Biochemist: An arginine in a loop of this ribonuclease H from Pezizomycotina meets both acidic and aromatic side chains of an 82-residue minibinder.

The target is: MPYKMVFRVDGGCRGNGRPGAIGAAAAVLDTSSGRGYRYMTKELPDYPTPTNQRAELTAIIMALEWALDRYQELNTSPHCFIDIYSDSRYAVDCMNIWTCTWYKNGWVNSRGFEVANRDLLEEAVDLELRVRDELGDLEFHWVPREDNALADKHCNEALDEKARYDSSSSDSDW

The starting binder is: GLLEKLEEAKEMVKKYDNEYYEEEVESIIKAVKEKDYEEAYDEMDRFKAYLENADDDIDESLFDLVQEIKDLLLKKVDEEEN

Predicted complex (target, then binder):
């Protein structure tokens, strides 16, 4: 019997492009009953400096890692169908279109420069290949932001927690 | 000013016959009209990143204009925070 996993993901960054930017990612997984969901969140590290694009790619990676973890917990080896929904056109097109080319050309974009966020993209591709090899079918889907509200909610909660933690840190007593 | 440059970008992207480019510029215009400069900046930053990877042969003049708009938006964001 096939095993289905449906993820919705979101990434976000506050202060994007400025010193002190913070980033977070969220992944939402539907329960098998269709009633309710589980979620995970992650803070982006302070280095490399968080950006919206890096947060969105981190969210994709989280979902791929989560699918692999779920599969490892099964006592059987079913064929899986994994769907990952993101409101980032950049992240979806990276996974569906551009990484296929970059993997073969040495990670050079159409302008002749090294692809931005190559570190995360190589990680995502490695995980994608593992999922397709070990679990089964994997699809990445773009959705409009208004159709991704639950992942957006948890992503913002993670950003709020990070902002509170940083403001309560005693890095500076002045 | 800022809206004039965005309308120029909107015209420039038409040559690529790509609905996503036109929709994205229009979304940025909407954010600017609502004075949500941080959202507009984030959208412009994402658009620039997308164009850098696009299959289309994007004119350097469009990259220059997008960067100029992005810089103006960041300045607006900084002014609102002070």
């Amino acid at each position: 019997m096939p095993y289905k996993m449906v993820f919705r993901v979101d990434g976000g960054c506050r202060g994007n492009g400025r010193p002190g930017a913070i980033g977070a990612a969220a992944a939402v997984l539907d329960t098998s009953s269709g009633r309710g969901y589980r979620y995970m969140t992650k803070e982006l590290p302070d280095y490399p400096t968080p950006t919206n694009q890096r947060a969105e790619l981190t969210a994709i990676i989280m979902a791929l890692e989560w699918a692999l973890d779920r599969y490892q917990e099964l006592n059987t080896s079913p064929h899986c169908f994994i769907d990952i929904y993101s409101d980032s056109r950049y992240a979806v097109d990276c996974m569906n279109i551009w990484t296929c080319t970059w993997y073969k050309n040495g990670w050079v974009n159409s302008r002749g420069f090294e692809v931005a966020n190559r570190d995360l993209l190589e990680e995502a591709v490695d995980l994608e290949l593992r999922v397709r090899d070990e679990l089964g079918d994997l699809e990445f889907h773009w959705v409009p932001r208004e159709d991704n509200a639950l992942a957006d909610k948890h992503c913002n909660e993670a950003l709020d927690e990070k902002a509170r933690y940083d403001s309560s840190s005693s890095d500076s007593d002045w | 000013g800022l809206l004039e440059k965005l309308e120029e970008a909107k015209e420039m992207v038409k040559k690529y016959d790509n609905e996503y480019y036109e929709e994205e510029v229009e979304s940025i215009i909407k954010a600017v009209k609502e004075k949500d400069y941080e959202e507009a900046y984030d959208e412009m930053d994402r658009f620039k990143a997308y164009l850098e990877n696009a299959d289309d042969d994007i004119d350097e003049s469009l990259f220059d204009l997008v960067q100029e708009i992005k810089d103006l938006l960041l300045k607006k964001v900084d002014e609102e925070e002070n």

How do they fit together?

Structural biologist: That arginine is the target's R111, met by the binder's E52, E60 and F63. Binder helix 3 supplies most of the interface, running from the target's N16 past Q53 to W98, with helices 2 and 4 alongside. Every structure and outcome here is a computational prediction, with nothing measured. The starting binder is our working design, and only a predicted improvement replaces it.

Biochemist: Suppose I claim that F63L binds about as well as the working design. True or false?

Structural biologist: False; it is predicted to bind far worse. Leucine at this helix 4 position still touches the target's R111, so the contacts alone don't explain it. A flat ring may suit arginine's flat guanidinium group better than a branched chain does.

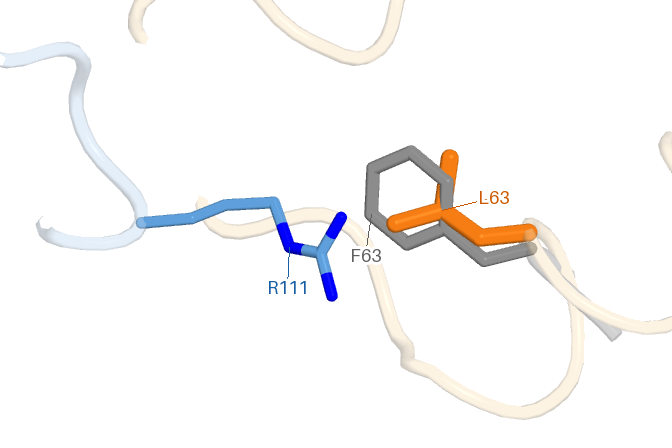
Binder mutation F63L beside target R111, with the old side chain gray, the new one orange and the target blue. Only one of the repeated predictions is pictured each time, with dashes for its possible hydrogen bonds; some don't hold up in repeat predictions, and the text doesn't count them.

Biochemist: Would E38N, D45H and A49F together make binding worse or better?

Structural biologist: Far worse, by prediction. Originally, along helix 3, E38 pairs with target R18, D45 hydrogen-bonds to target N16 and Q53, and A49 rests against that glutamine. This candidate cannot be placed reliably; lost charge and added bulk are both plausible causes.

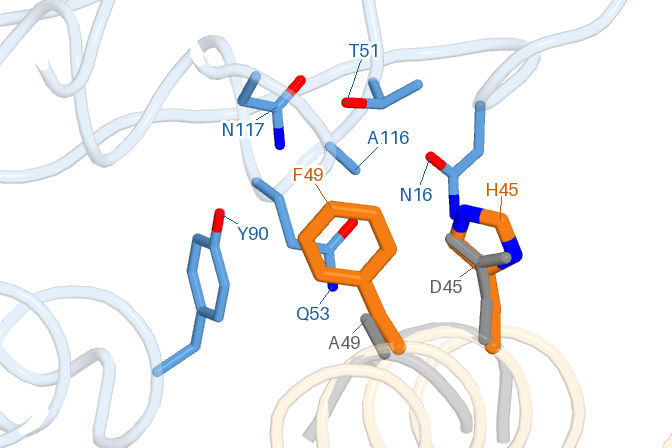
Binder mutations A49F and D45H, with target residues including N16, Q53 and Y90.

Biochemist: How do you rate Y41W with A54D and D55Q: better, worse or equivalent?

Structural biologist: A better predicted binder, so all three enter the working design. In helix 3, W41 hydrogen-bonds to the backbone of target N16, a residue the tyrosine only grazed. Position 54 trades a backbone hydrogen bond with target S110 for contact with target W98, while loop residue 55, formerly brushing W98, makes a backbone bond to S110. No single mutation can take the credit.

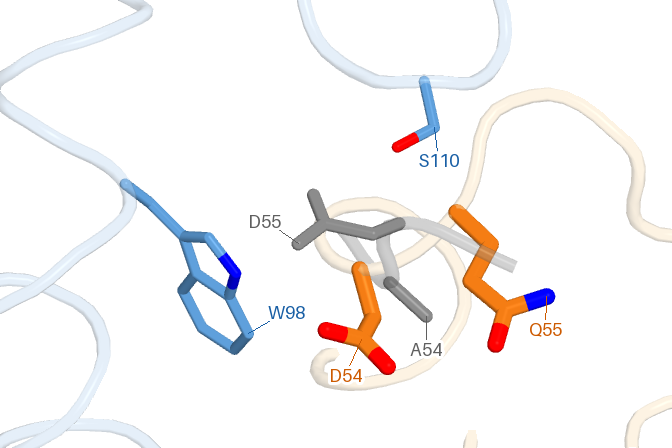
Binder mutations A54D and D55Q with target W98 and S110.

Biochemist: Would you expect E8K with D45F to bind less well than the working design?

Structural biologist: Yes, far weaker binding is expected. Position 8, in helix 1, has no lasting target contact either way. F45 lies against target N16, G17 and T51 but loses aspartate's hydrogen bond to N16, and binder E52 loses its hold on target R111. I suspect D45F, though it isn't isolated here.

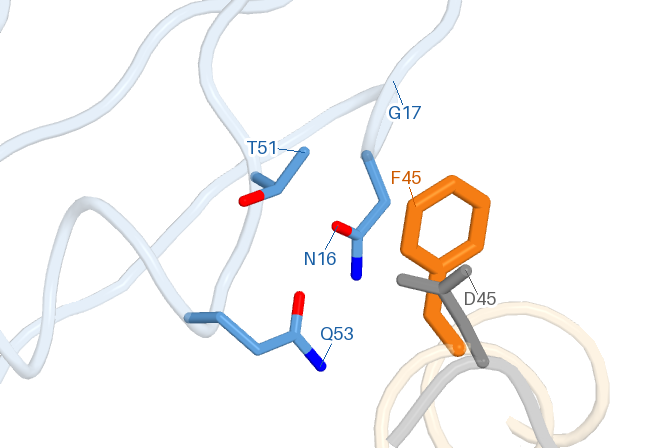
Binder mutation D45F among target N16, G17, T51 and Q53.

Biochemist: True or false: combining Y20F, D45F and V66L leaves binding about the same.

Structural biologist: False; predicted binding is far worse. Position 20 in helix 2 stays against target R89, and position 66 in helix 4 has no steady partner before or after. F45 again replaces the hydrogen bond to target N16 with simple packing, and binder Q55 loses its bond to target S110. Those polar losses may contribute.

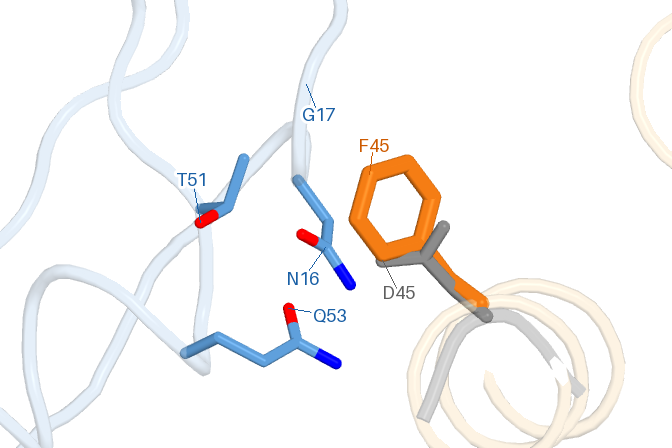
Binder mutation D45F with target N16, G17, T51 and Q53.

Biochemist: Would Y20R with L74F weaken or strengthen binding?

Structural biologist: Weaken it greatly, in the model. Y20 lay against target R89, whereas R20 puts a positive charge beside it, which probably repels. Position 74 in helix 4 keeps touching target R18. Elsewhere, binder A49 and Y50 lose contact with target Q53 and R89, respectively.

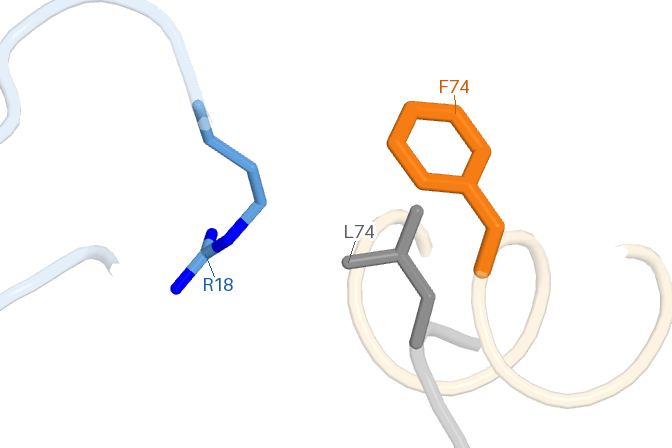
Binder mutation L74F beside target R18.

Biochemist: Is the candidate with E60I and F63M better, worse or equivalent?

Structural biologist: A far worse binder, as computed. Both helix 4 positions face target R111. Isoleucine removes E60's salt bridge, and methionine only skims the arginine that F63 lay against. Binder E52 also loses packing there, so the whole cradle around R111 seems to loosen.

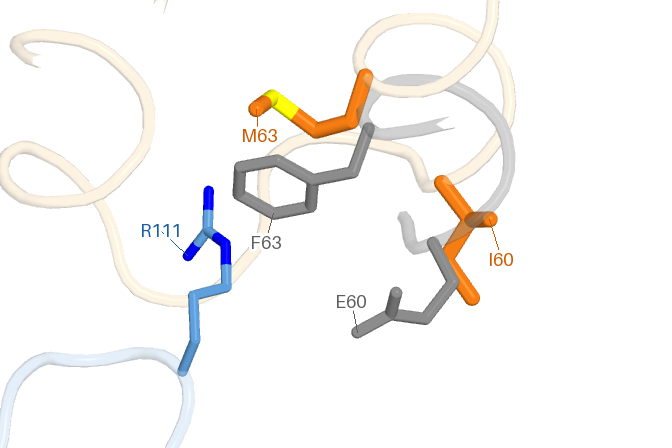
Binder mutations F63M and E60I around target R111.

Biochemist: Should I anticipate weaker binding from Y20F alone?

Structural biologist: Yes, it is predicted to be weaker. Only the hydroxyl goes, and either ring rests on target R89, so the contacts offer no explanation.

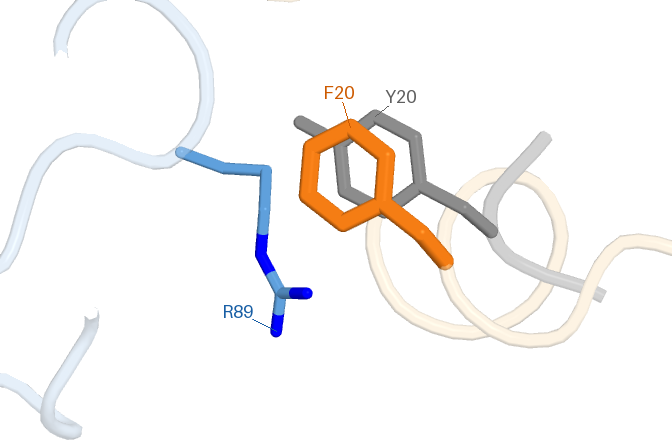
Binder mutation Y20F beside target R89.

Biochemist: Say D42E with E52K binds about as well as the working design. Is that true?

Structural biologist: No, it is predicted to bind far worse. In helix 3, D42 hydrogen-bonds to target N16 and N52, while E52 bonds with target S110 and pairs with R111. The candidate has no dependable placement. Lysine facing that arginine is a likely problem, but the longer acid at 42 could also matter.

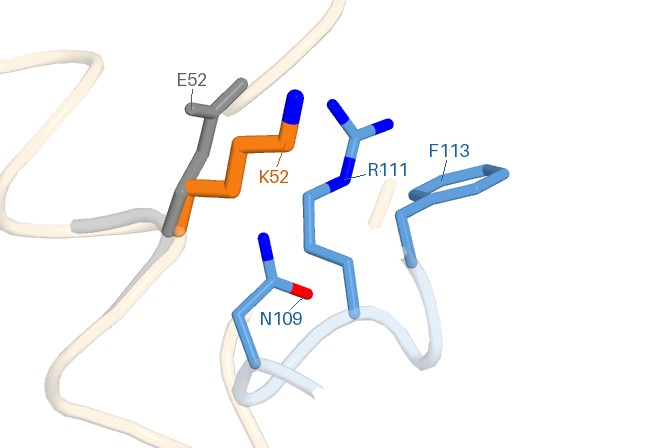
Binder mutation E52K, laid onto the earlier design's pose, with target N109, R111 and F113.

Biochemist: Hypothetically, does D54L help or hurt?

Structural biologist: It hurts predicted binding badly. Leucine keeps aspartate's contact with target W98 and adds a backbone hydrogen bond to target S110. However, binder E52 exchanges its S110 bonds for a bond to target N109, and binder Q55 now touches target T101. Perhaps leucine shifts this end of helix 3 unfavorably.

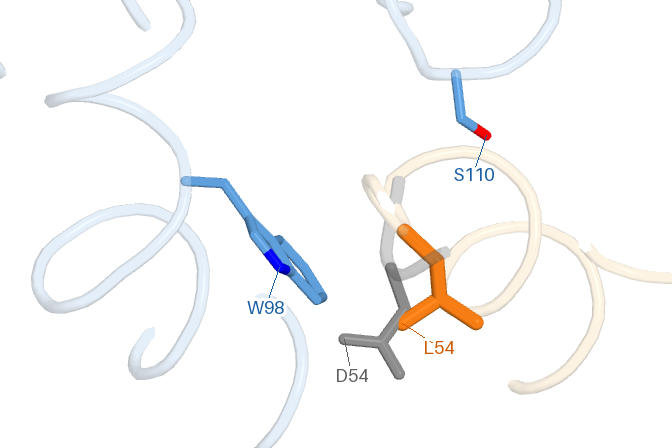
Binder mutation D54L with target W98 and S110.

Biochemist: What is your verdict on W41Y with F63H: better, worse or equivalent?

Structural biologist: About equivalent in predicted binding, so neither is kept. Tyrosine gives up tryptophan's hydrogen bond to the target's N16 backbone, while histidine, like phenylalanine, lies against target R111. That fits a preference for a flat ring at 63 and suggests W41 is dispensable, although the mutations could offset each other.

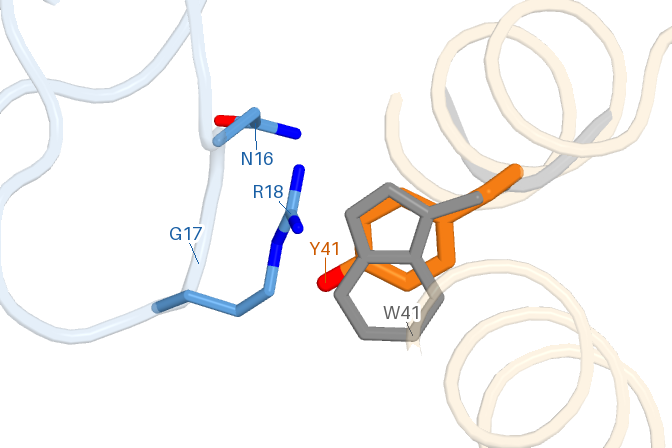
Binder mutation W41Y near target N16, G17 and R18.

Biochemist: Would you expect R46D to bind less well?

Structural biologist: No, better binding is predicted, and it joins the working design. This helix 3 arginine hardly reached target Q53; aspartate hydrogen-bonds to it, although binder D45 loses its backbone bond there. Binder E39 also gains a salt bridge with target R145. R46 sat near R145 in the starting complex, so reversing the charge plausibly suits this positive neighborhood.

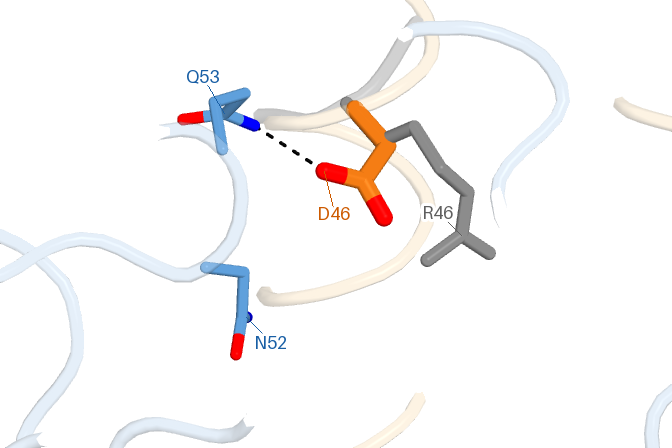
Binder mutation R46D with target N52 and Q53.

Biochemist: On this new background, Y20F binds about as well as the working design. True or false?

Structural biologist: True, the predictions are about equal, and Y20 stays. Both rings again contact target R89. The earlier penalty doesn't recur, so any value of the hydroxyl seems to depend on context.

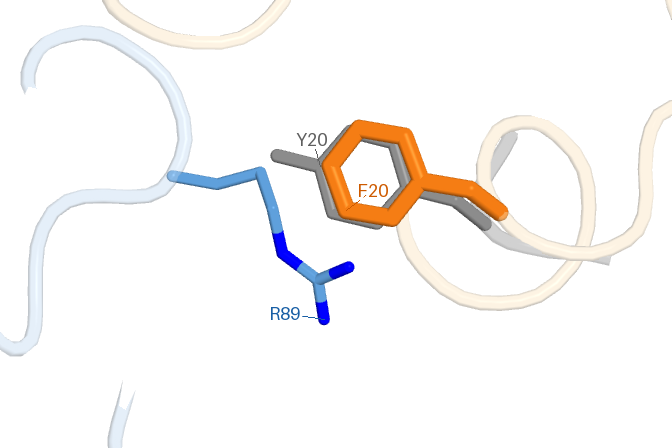
Binder mutation Y20F next to target R89.

Biochemist: Would W41F with D45S make binding worse or better?

Structural biologist: Far worse, in the prediction. W41's hydrogen bond to the target's N16 backbone goes, as do D45's to target N16 and Q53; both replacements merely brush N16. Binder A49 also leaves Q53, and binder E81 loses its salt bridge with target R18. Serine may be too short to stand in for aspartate.

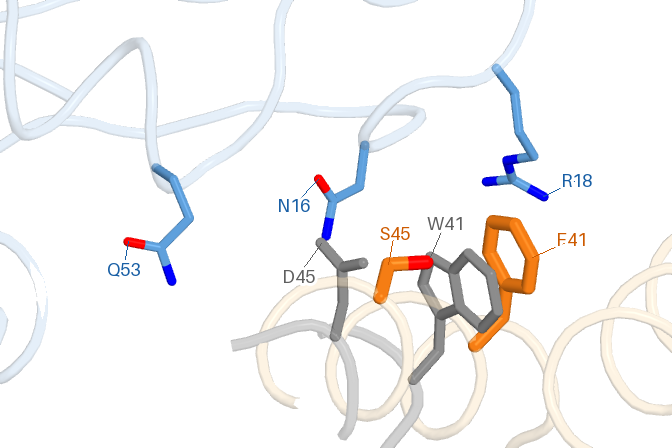
Binder mutations D45S and W41F with target N16, R18 and Q53.

Biochemist: Evaluate D45F by itself: better, worse or equivalent?

Structural biologist: A worse predicted binder. The ring settles against target N16, G17 and T51, but D45's hydrogen bonds disappear. Binder D46 switches from target Q53 to N16, and binder E39 loses target R145. Neighbors gain some contacts, yet these apparently cannot replace the polar network around the aspartate.

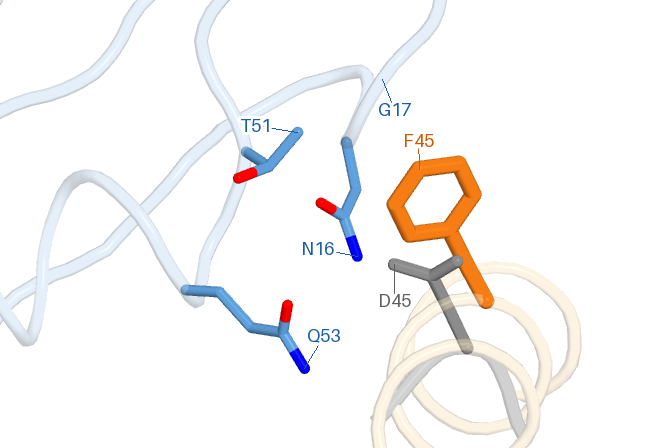
Binder mutation D45F beside target N16, G17, T51 and Q53.

Biochemist: Should D42T with E52D bind less well than the working design?

Structural biologist: No, better binding is expected, and both are carried forward. T42 nestles against target N16 and N52 where aspartate hydrogen-bonded. The shorter D52 retains the salt bridge with target R111 and the backbone-to-backbone bond with S110. Binder E38 gains a hydrogen bond to the target's G15 backbone and binder D46 to target N52, while binder Q55 releases S110. Helix 3 may seat better, but I can't separate the mutations' effects.

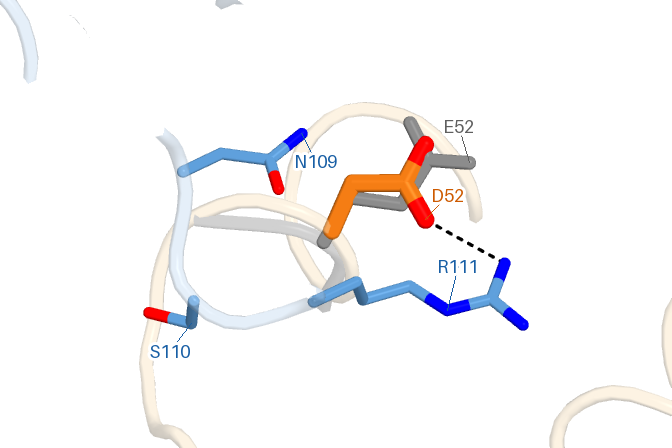
Binder mutation E52D with target N109, S110 and R111.

Biochemist: I claim D52N leaves binding about unchanged. True or false?

Structural biologist: True, as modelled, so D52 stays. Asparagine replaces the salt bridge to target R111 with a hydrogen bond, still lies against it, and keeps the backbone pairing with target S110. A neutral polar group apparently suffices.

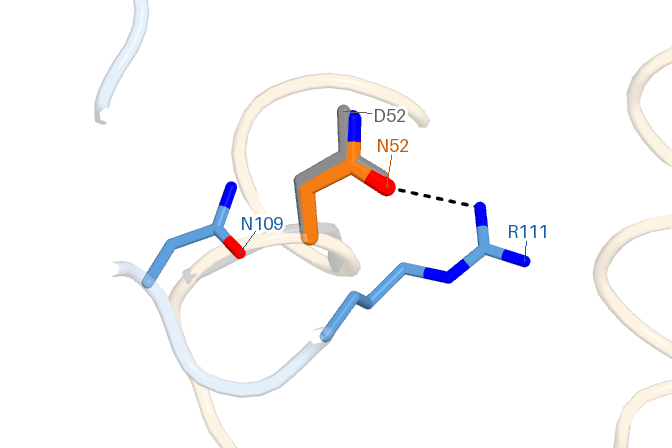
Binder mutation D52N with target N109 and R111.

Biochemist: Would Y20M, A49K and F63I together help or hurt?

Structural biologist: They greatly weaken predicted binding. In the working design, Y20 meets target R89, A49 fits against target Q53 and Y90, and F63 meets target R111. No reliable arrangement emerges for the candidate, so I can only infer that losing the rings, crowding in a lysine, or both are responsible.

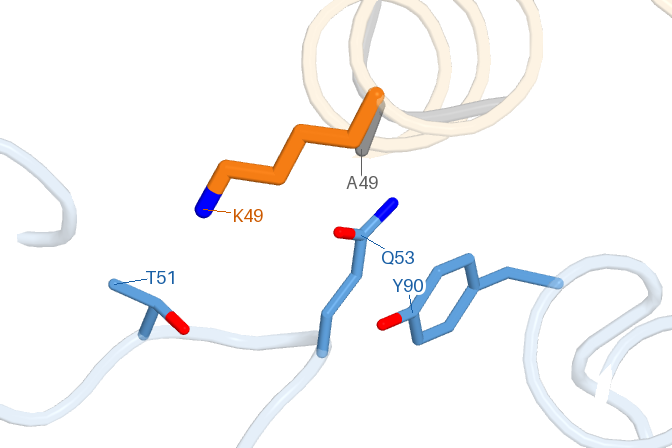
Binder mutation A49K with target T51, Q53 and Y90.

Biochemist: Which design comes out best overall?

Structural biologist: The one carrying Y41W, D42T, R46D, E52D, A54D and D55Q. It is predicted to bind far better than the start, with a confidently modelled interface.

Its sequence is: GLLEKLEEAKEMVKKYDNEYYEEEVESIIKAVKEKDYEEAWTEMDDFKAYLDNDQDDIDESLFDLVQEIKDLLLKKVDEEEN

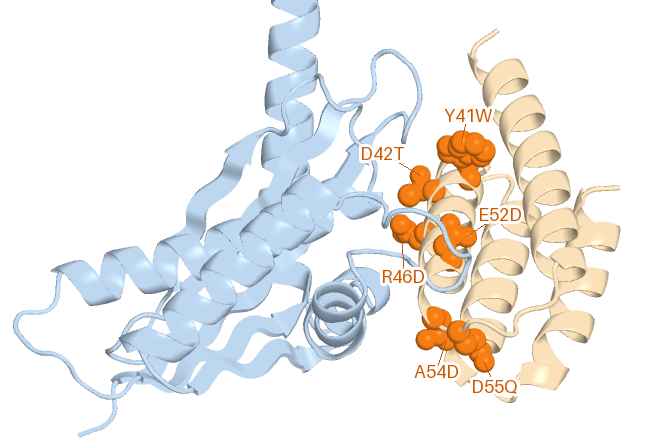
The whole final complex, with the target pale blue, the binder pale orange and side chains that differ from the start as orange spheres.

Biochemist: So what does this target want from a binder?

Structural biologist: The predictions favor an acidic, hydrogen-bonding face on helix 3, centered on aspartates at 45 and 46 that meet the target's N16, Q53 and N52. Around target R111, they favor aspartate or asparagine at binder position 52, a flat ring at 63 and probably an acid at 60. Binder position 54 prefers aspartate to leucine beside target W98.

Support for T42, a small residue at 49 and an aromatic ring at 20 in the binder comes from combined mutations, so it is less certain, and W41 looks replaceable. Binder Y50 contacts target R89, D93 and W98, while binder E39 and E81 pair with target R145 and R18, but those binder positions go untested.

The predictions argue against trading the binder's hydrogen bonds at 45 for hydrophobic bulk, and against aliphatic side chains at 63. More tentatively, they disfavor positive charges facing the target's arginines, as at binder positions 20, 46 and 52.